# Substitutions in a minibinder against an XRE-family helix-turn-helix domain

The surface this binder covers is a patch of mostly hydrophobic helical side chains, bordered by acidic residues and a short polar loop. It belongs to the helix-turn-helix domain of a bacterial DNA-binding transcriptional regulator of the XRE family.

Target sequence: MDIDIAFASLLRTLREKNGLSQEKLAEKCDLHRTYISLLERGKRQPSLNVLYKLAIGLDISLSNMMSELETKLSDKNENS

Starting binder: MSELEELREERRELRNAYWWRLIRWFKALDKLEKALKKNPNNKEKAEEIRKEIERIFREMIEFEEEFNRRMEELEEAMEALS

Folding the sequences together gives this model.
Amino acid sequence: MDIDIAFASLLRTLREKNGLSQEKLAEKCDLHRTYISLLERGKRQPSLNVLYKLAIGLDISLSNMMSELETKLSDKNENS
Amino acid sequence: MSELEELREERRELRNAYWWRLIRWFKALDKLEKALKKNPNNKEKAEEIRKEIERIFREMIEFEEEFNRRMEELEEAMEALS
């Protein structure tokens, strides 16, 4: 399973839950909008620093973000 | 499987390994942060927990450096073939 795609989906969900456009999230995180777009398409692997910035901008801890990612991945394989 | 397809699969596997390491590390950090909150006045226990957090961050940084180096090598090899 491609975890990059799962993270991209989670990132989009969290951004929309906060009512933010890609541009507004980029502003909050001091990142470029095109970089947010690439992350949401699964085309970039975020560094630890980028993950930290995203967590702050999305008002979620990194531990909770990773837990949601793990849940998303486990739900795809839970019925075994 | 073509040489390019093999490199793409290796890249996918490396990215997956990195993500699973992140999940594991941050879950461990969450448990440690909760333990700190449960023992706010136990200075000795808090110091032990902080040392474990530091150890985890050192592992994360070392792994990210290795990951970046291997990813660069893979991307260069794939670019040469495409």
């Amino acid at each position: 399973m491609d975890i990059d795609i799962a993270f991209a989906s989670l990132l989009r969900t969290l951004r929309e839950k906060n009512g933010l456009s890609q541009e507004k999230l980029a502003e909050k995180c001091d990142l470029h909008r095109t970089y947010i777009s690439l992350l949401e398409r699964g085309k970039r692997q975020p560094s630890l620093n980028v993950l930290y910035k995203l967590a702050i901008g999305l008002d979620i801890s990194l531990s909770n973000m990773m837990s949601e990612l793990e849940t998303k991945l486990s739900d795809k394989n839970e019925n075994s | 499987m073509s040489e390019l397809e093999e490199l793409r699969e290796e890249r996918r596997e490396l990215r997956n390994a990195y993500w699973w390491r992140l999940i594991r590390w941050f879950k461990a950090l969450d448990k440690l942060e909760k333990a700190l909150k449960k023992n706010p006045n136990n200075k000795e226990k808090a110091e032990e927990i902080r040392k474990e957090i530091e150890r985890i961050f050192r592992e994360m940084i070392e792994f990210e450096e290795e990951f970046n180096r291997r990813m660069e090598e893979l991307e260069e090899a794939m670019e040469a073939l495409s």

The 82-residue binder meets the patch with two helices. Every structure and outcome here is computed, not measured, with binding predicted from how a model scores the interface. Each mutant is built on and compared with the template, meaning the best design so far.

## Asp30→Gly

Asp30, on the binder's first helix, rests against the target's Ser63 and hydrogen-bonds to it. The glycine mutant is predicted to bind more tightly and becomes the template. Gly30 hardly reaches Ser63, so contacts alone don't explain the gain. Perhaps holding a carboxylate there costs more in lost hydration than the bond repays.

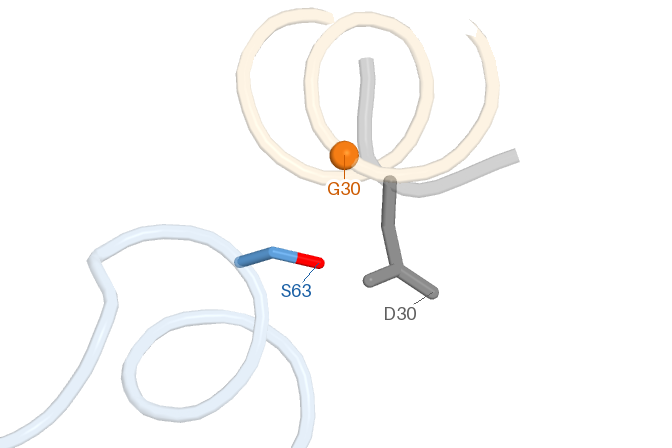
Asp30→Gly beside target Ser63, with the old side chain gray, the new one orange and the target blue. The close-ups each come from a single predicted structure, whose polar contacts are dashed; the text follows the consensus of the predictions, so the two can differ.

## Arg15→Ile

Arg15, also on the first helix, forms a salt bridge with the target's Asp4. Isoleucine proves superior by the score and is carried forward. It packs against target Asp4 and Gln45, while binder Trp19 trades its hydrogen bond to Asp4 for packing. Compact packing may be worth more here than a flexible charge pair.

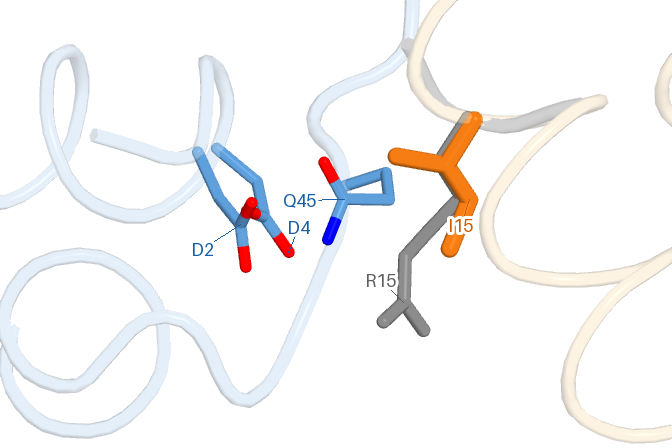
Arg15→Ile with target Asp2, Asp4 and Gln45.

## Glu33→Leu

Glu33 lies further along the first helix and has no lasting contact with the target. Predicted binding weakens with leucine, and the template stands. Leu33 makes no steady contact either, but binder Phe26 loses its packing on target Tyr52, hinting at an indirect effect.

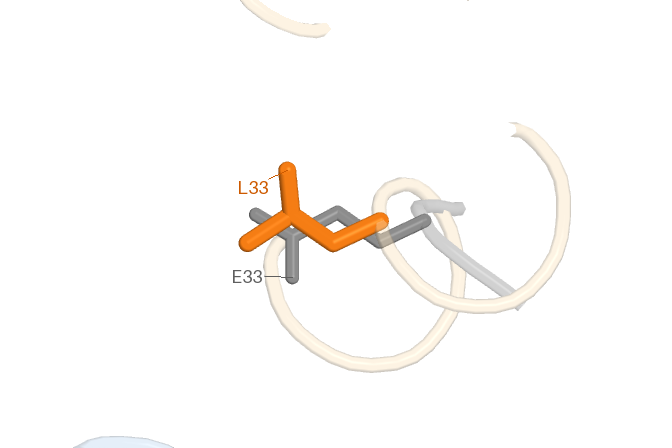
Glu33→Leu, with no target residue near enough to draw.

## Glu64→Thr

On the second helix, Glu64 packs against the target's Ser47 and Leu48 and hydrogen-bonds to the Leu48 backbone. This mutant is inferior by the score and is dropped. Thr64 only grazes Leu48, and binder Phe26 again loses target Tyr52. Threonine is probably too short to reach the backbone, where an amide at the start of a helix would suit a carboxylate.

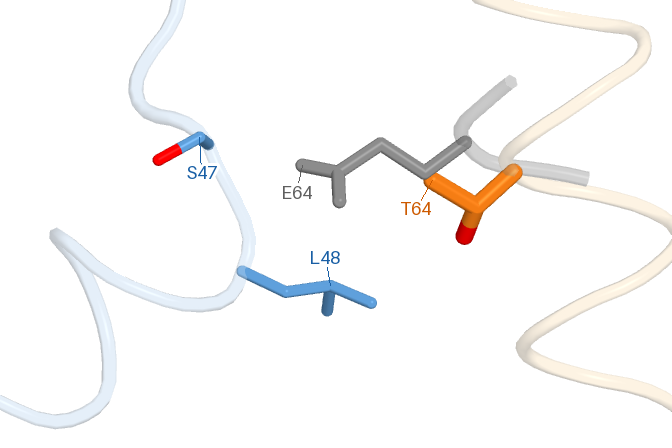
Glu64→Thr with target Ser47 and Leu48.

## Glu64→Phe

The same glutamate, with its hold on target Ser47 and Leu48, now gives way to an aromatic ring. The mutant is predicted to bind far more weakly. Phe64 packs only on Ser47, and a new backbone hydrogen bond between binder Phe26 and target Ser63 does not compensate. Bulk seems no replacement for a hydrogen-bond acceptor.

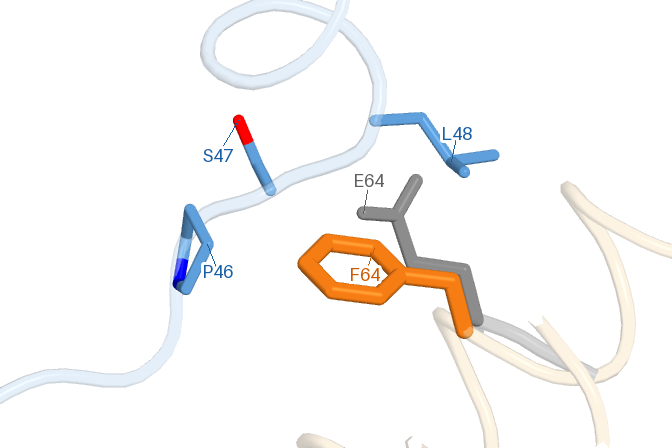
Glu64→Phe with target Pro46, Ser47 and Leu48.

## Trp20→Tyr, Phe26→Trp and Lys27→Thr

All three sit on the first helix. Trp20 covers the target's Ile3 and Leu73, Phe26 nestles among Leu48, Tyr52, Leu62 and Met66, and Lys27 pairs with Glu70. The combination is far inferior by the score.

Tyr20 keeps only Ile3, Trp26 keeps only Leu62 and Met66, and Thr27 cannot form the salt bridge. Binder Trp19 also loses its hydrogen bond to target Gln45. Any of these losses could contribute.

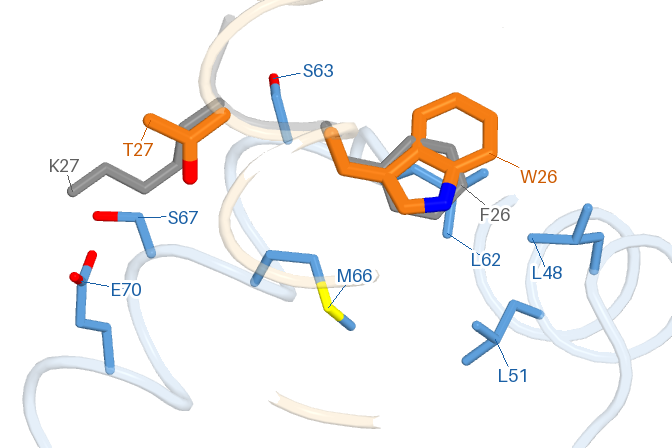
Phe26→Trp and Lys27→Thr with target Leu48, Leu51, Leu62, Ser63, Met66, Ser67 and Glu70.

## Ile61→Arg

Ile61, on the second helix, just brushes the target's Leu48. Predicted binding is about the same with arginine, so the template is retained. Arg61 finds no steady partner, and the original contact was probably too light to matter.

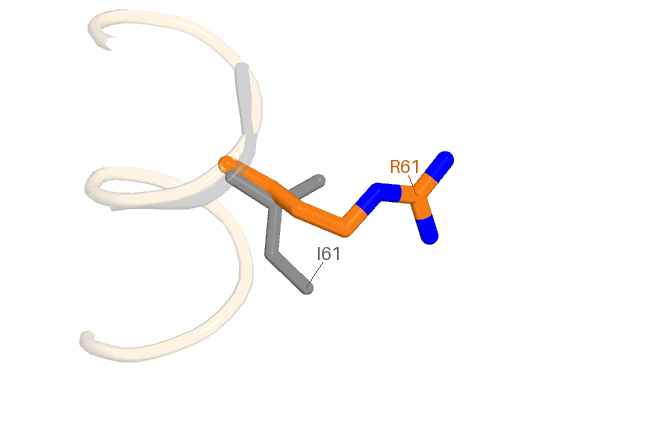
Ile61→Arg, with no target residue within drawing range.

## Trp19→Gly, Phe26→Met and Glu64→Gln

Binder Trp19 packs on the target's Ile3, Asp4, Phe7, Pro46 and Leu69 and hydrogen-bonds to Gln45. Phe26 occupies the hydrophobic patch around target Leu62, and Glu64 binds the Leu48 backbone. This mutant is predicted to bind much more weakly, and the model cannot place it with confidence. Removing the broad indole is a plausible cause, but three well-connected residues change at once.

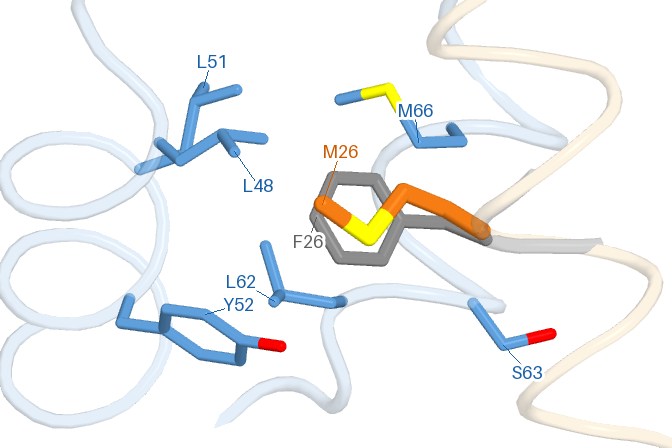
Phe26→Met with target Leu48, Leu51, Tyr52, Leu62, Ser63 and Met66.

## Tyr18→Leu, Phe57→Thr and Glu64→Leu

Binder Tyr18 skims the target's Pro46, Ser47 and Leu48, Phe57 skims Tyr52, and Glu64 holds Ser47 and Leu48. By the score, the mutant is far inferior, and its position on the target is uncertain. Leucine's inability to replace the Glu64 hydrogen bond fits the earlier results, though the two lost rings may also matter.

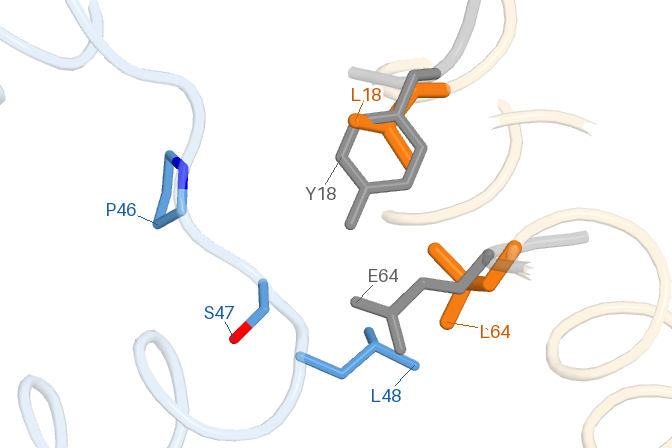
Glu64→Leu and Tyr18→Leu, laid onto the earlier design's pose, with target Pro46, Ser47 and Leu48.

## Met60→Gln

Met60 packs on the target's Leu48 from the second helix. With glutamine, the design is predicted to bind more weakly and is set aside. Gln60 has little contact with Leu48. Binder Trp25 and Phe57 now pack there, while Ile23 loses target Met66 and Leu69. A polar amide likely makes a poor cover for leucine.

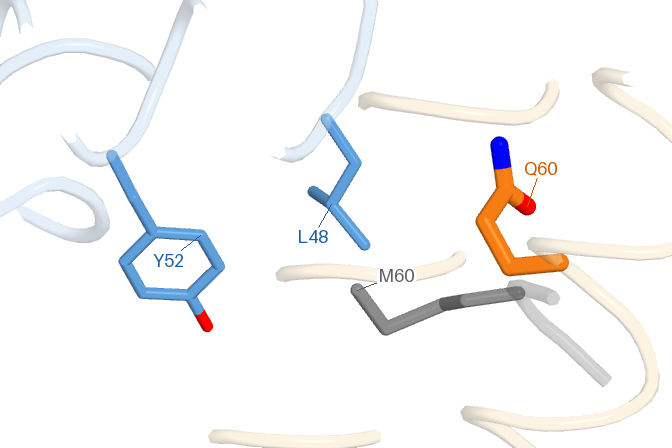
Met60→Gln with target Leu48 and Tyr52.

## Arg12→Gln, Phe57→Glu and Ile61→Arg

Arg12, early in the first helix, has no stable partner on the target. On the second helix, Phe57 and Ile61 lightly touch target Tyr52 and Leu48, respectively. The trio is superior by the score, and all three enter the template.

Gln12 packs on target Asp2 and hydrogen-bonds to Asp4, while Glu57 and Arg61 remain marginal. The new bond is an appealing explanation, and Arg61 alone changed little, but this mutant cannot apportion the credit.

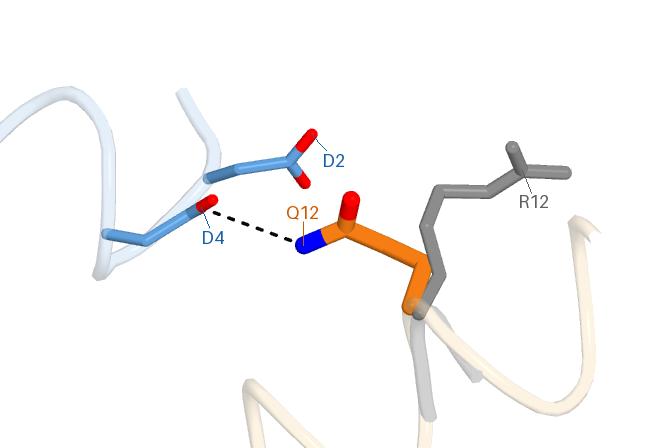
Arg12→Gln with target Asp2 and Asp4.

## Glu64→Val

In the new template, Glu64 still packs on target Ser47 and Leu48 and bonds to the latter's backbone. Valine is predicted to weaken binding greatly. It packs on Leu48 but cannot hydrogen-bond, again suggesting that the polar contact matters. Binder Leu22 and Phe67 also lose target Leu51 and Gln45, respectively.

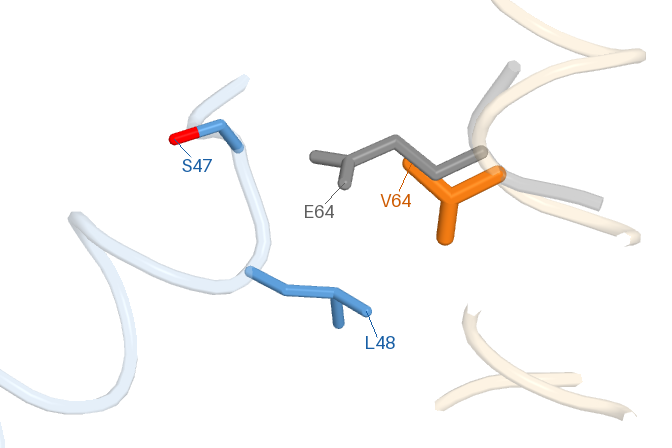
Glu64→Val with target Ser47 and Leu48.

## Ile53→Met

Ile53, on the second helix, makes no regular contact with the target. The mutant is about level by the score and is not adopted. Met53 also stays clear, so this exchange of hydrophobic residues probably leaves the interface undisturbed.

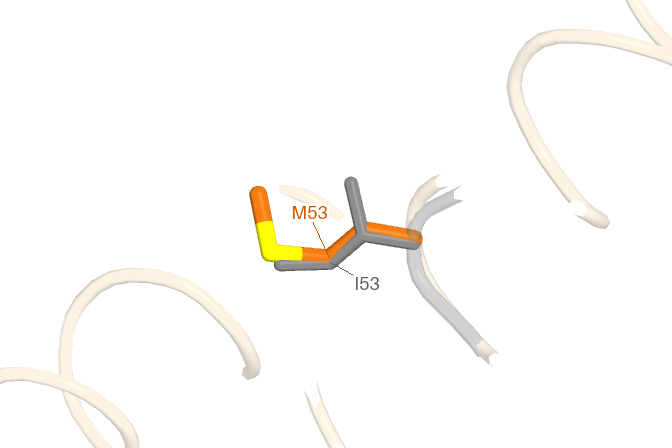
Ile53→Met, with no target residue close enough to show.

## Leu22→Tyr, Lys27→Arg and Phe67→Met

Binder Leu22 packs on the target's Leu51, Lys27 pairs with Glu70, and Phe67, on the second helix, lies against Gln45. Together the substitutions are predicted to bind far more weakly.

Arg27 preserves the salt bridge, Tyr22 touches both Leu48 and Leu51, and binder Trp19 gains Leu51, but Met67 loses Gln45. Crowding by tyrosine or loss of the ring at 67 could outweigh the added contacts.

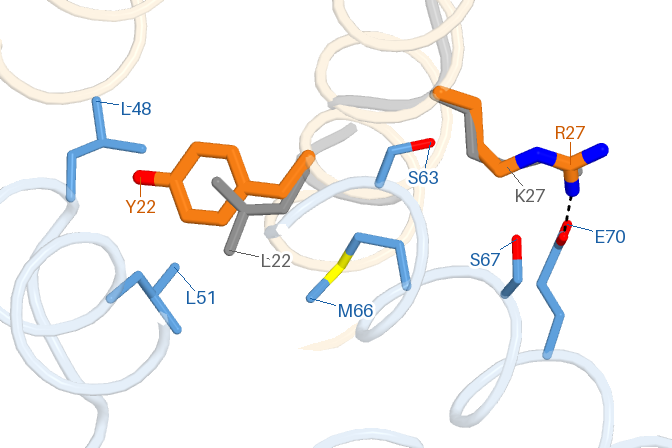
Lys27→Arg and Leu22→Tyr with target Leu48, Leu51, Ser63, Met66, Ser67 and Glu70.

## Glu13→Ala

Glu13 sits on the first helix without engaging the target. Alanine leaves predicted binding essentially unchanged, and the template stays. Ala13 is equally uninvolved, and helices generally accommodate alanine well.

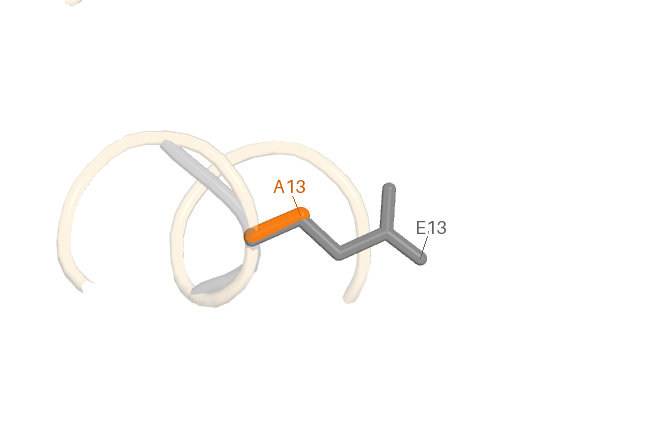
Glu13→Ala, with no target residue nearby to draw.

## Gln12→Leu, Ile15→Met and Leu22→Gln

On the first helix, Gln12 contacts the target's Asp2 and Asp4, Ile15 packs on Asp4 and Gln45, and Leu22 meets Leu51. The result is far inferior by the score.

Leu12 keeps Asp2 but loses the bond to Asp4, Met15 hardly reaches its partners, and Gln22 shifts to Leu48. Binder Tyr18 and Trp19 lose hydrogen bonds to the target's Pro46 backbone and Gln45, although Trp19 regains one to Asp4. The cost may be spread across this rearranged network.

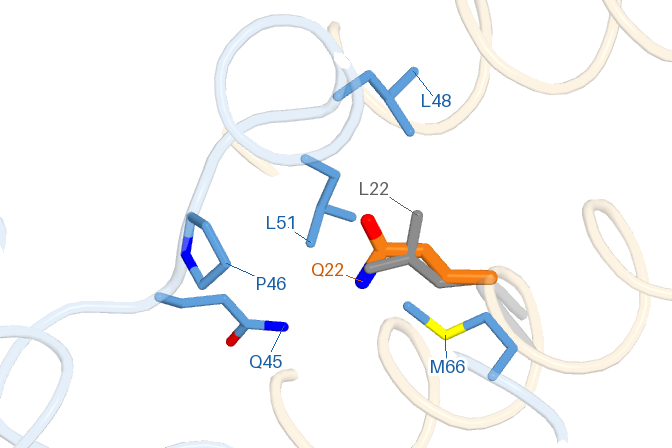
Leu22→Gln with target Gln45, Pro46, Leu48, Leu51 and Met66.

## Ile23→Val, Glu64→Asn and Phe67→Met

Ile23 reaches from the first helix to the target's Met66, Leu69 and Glu70. Glu64 bonds to the Leu48 backbone, and Phe67 covers Gln45. Much weaker binding is predicted for this mutant.

Val23 loses Leu69, Asn64 touches Leu48 without the hydrogen bond, and Met67 has no steady partner. Each smaller side chain seems to fall short, though their effects cannot be separated.

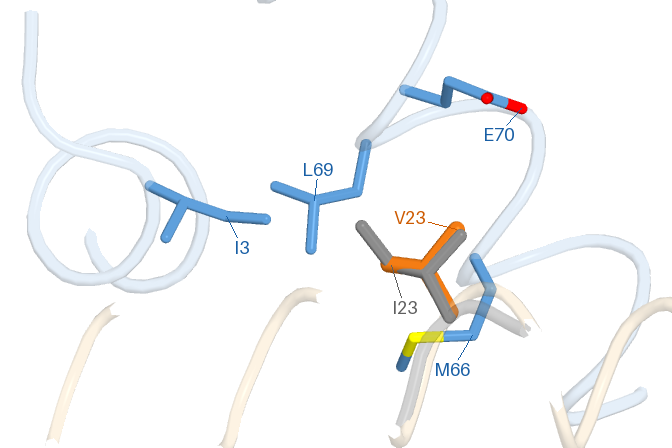
Ile23→Val with target Ile3, Met66, Leu69 and Glu70.

## Trp20→Ala

Binder Trp20 lies across the target's Ile3 and Leu73. The alanine mutant is roughly equal by the score, so the template keeps tryptophan. Ala20 barely grazes Ile3, suggesting that the ring's contacts add little. It also hints that the earlier Trp20→Tyr combination suffered mainly at positions 26 or 27.

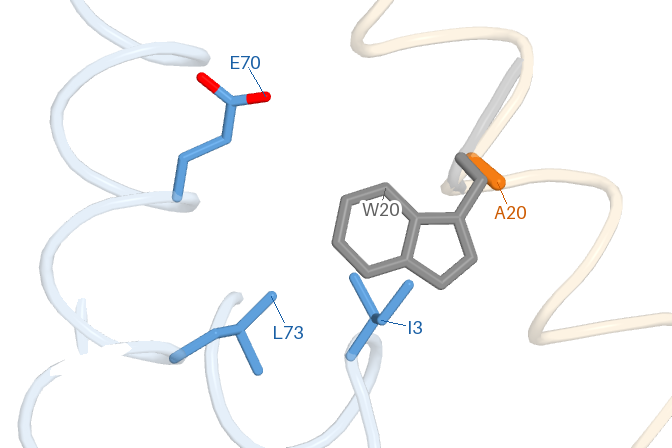
Trp20→Ala with target Ile3, Glu70 and Leu73.

## What this target wants from a binder

The best design carries Arg12→Gln, Arg15→Ile, Asp30→Gly, Phe57→Glu and Ile61→Arg. It has a confidently modelled interface and is predicted to bind far more tightly than the starting binder.

Final binder: MSELEELREERQELINAYWWRLIRWFKALGKLEKALKKNPNNKEKAEEIRKEIERIEREMREFEEEFNRRMEELEEAMEALS

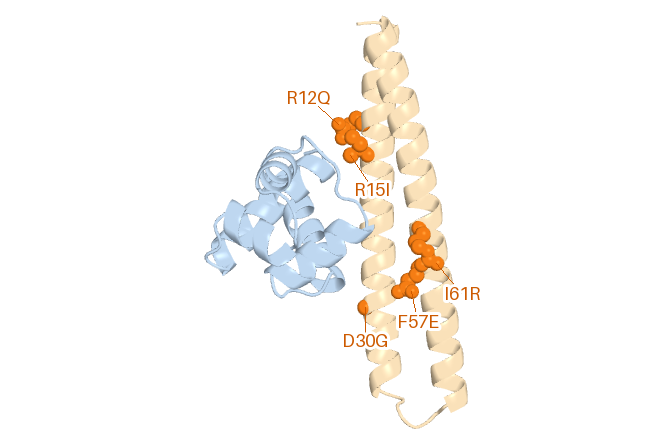
The final complex, with the target pale blue, the binder pale orange and side chains that differ from the start as orange spheres.

The predictions favor a hydrophobic center. Binder Trp19 spans target Ile3, Phe7, Pro46, Met66 and Leu69, and Phe26 sits among Leu48, Tyr52, Leu62 and Met66. Leu22, Ile23 and Met60 fill in around them, with Phe67 against target Gln45. Of these, only Met60 was changed alone, so support for the others comes from contacts and combined mutants.

The clearest polar preference is binder Glu64, which bonds to the target's Leu48 backbone. Every mutant replacing it is inferior by the score. Near target Asp4, the predictions favor isoleucine over arginine at binder position 15 and, less certainly, glutamine at 12. Glycine is preferred to aspartate at 30. Lys27 complements target Glu70, although its value was never isolated.

Binder positions 13, 20, 53 and 61 tolerate the single substitutions tried. The predictions argue against losing the carboxylate at 64, putting a polar amide at 60 or leucine at 33, and reshaping several central side chains at once.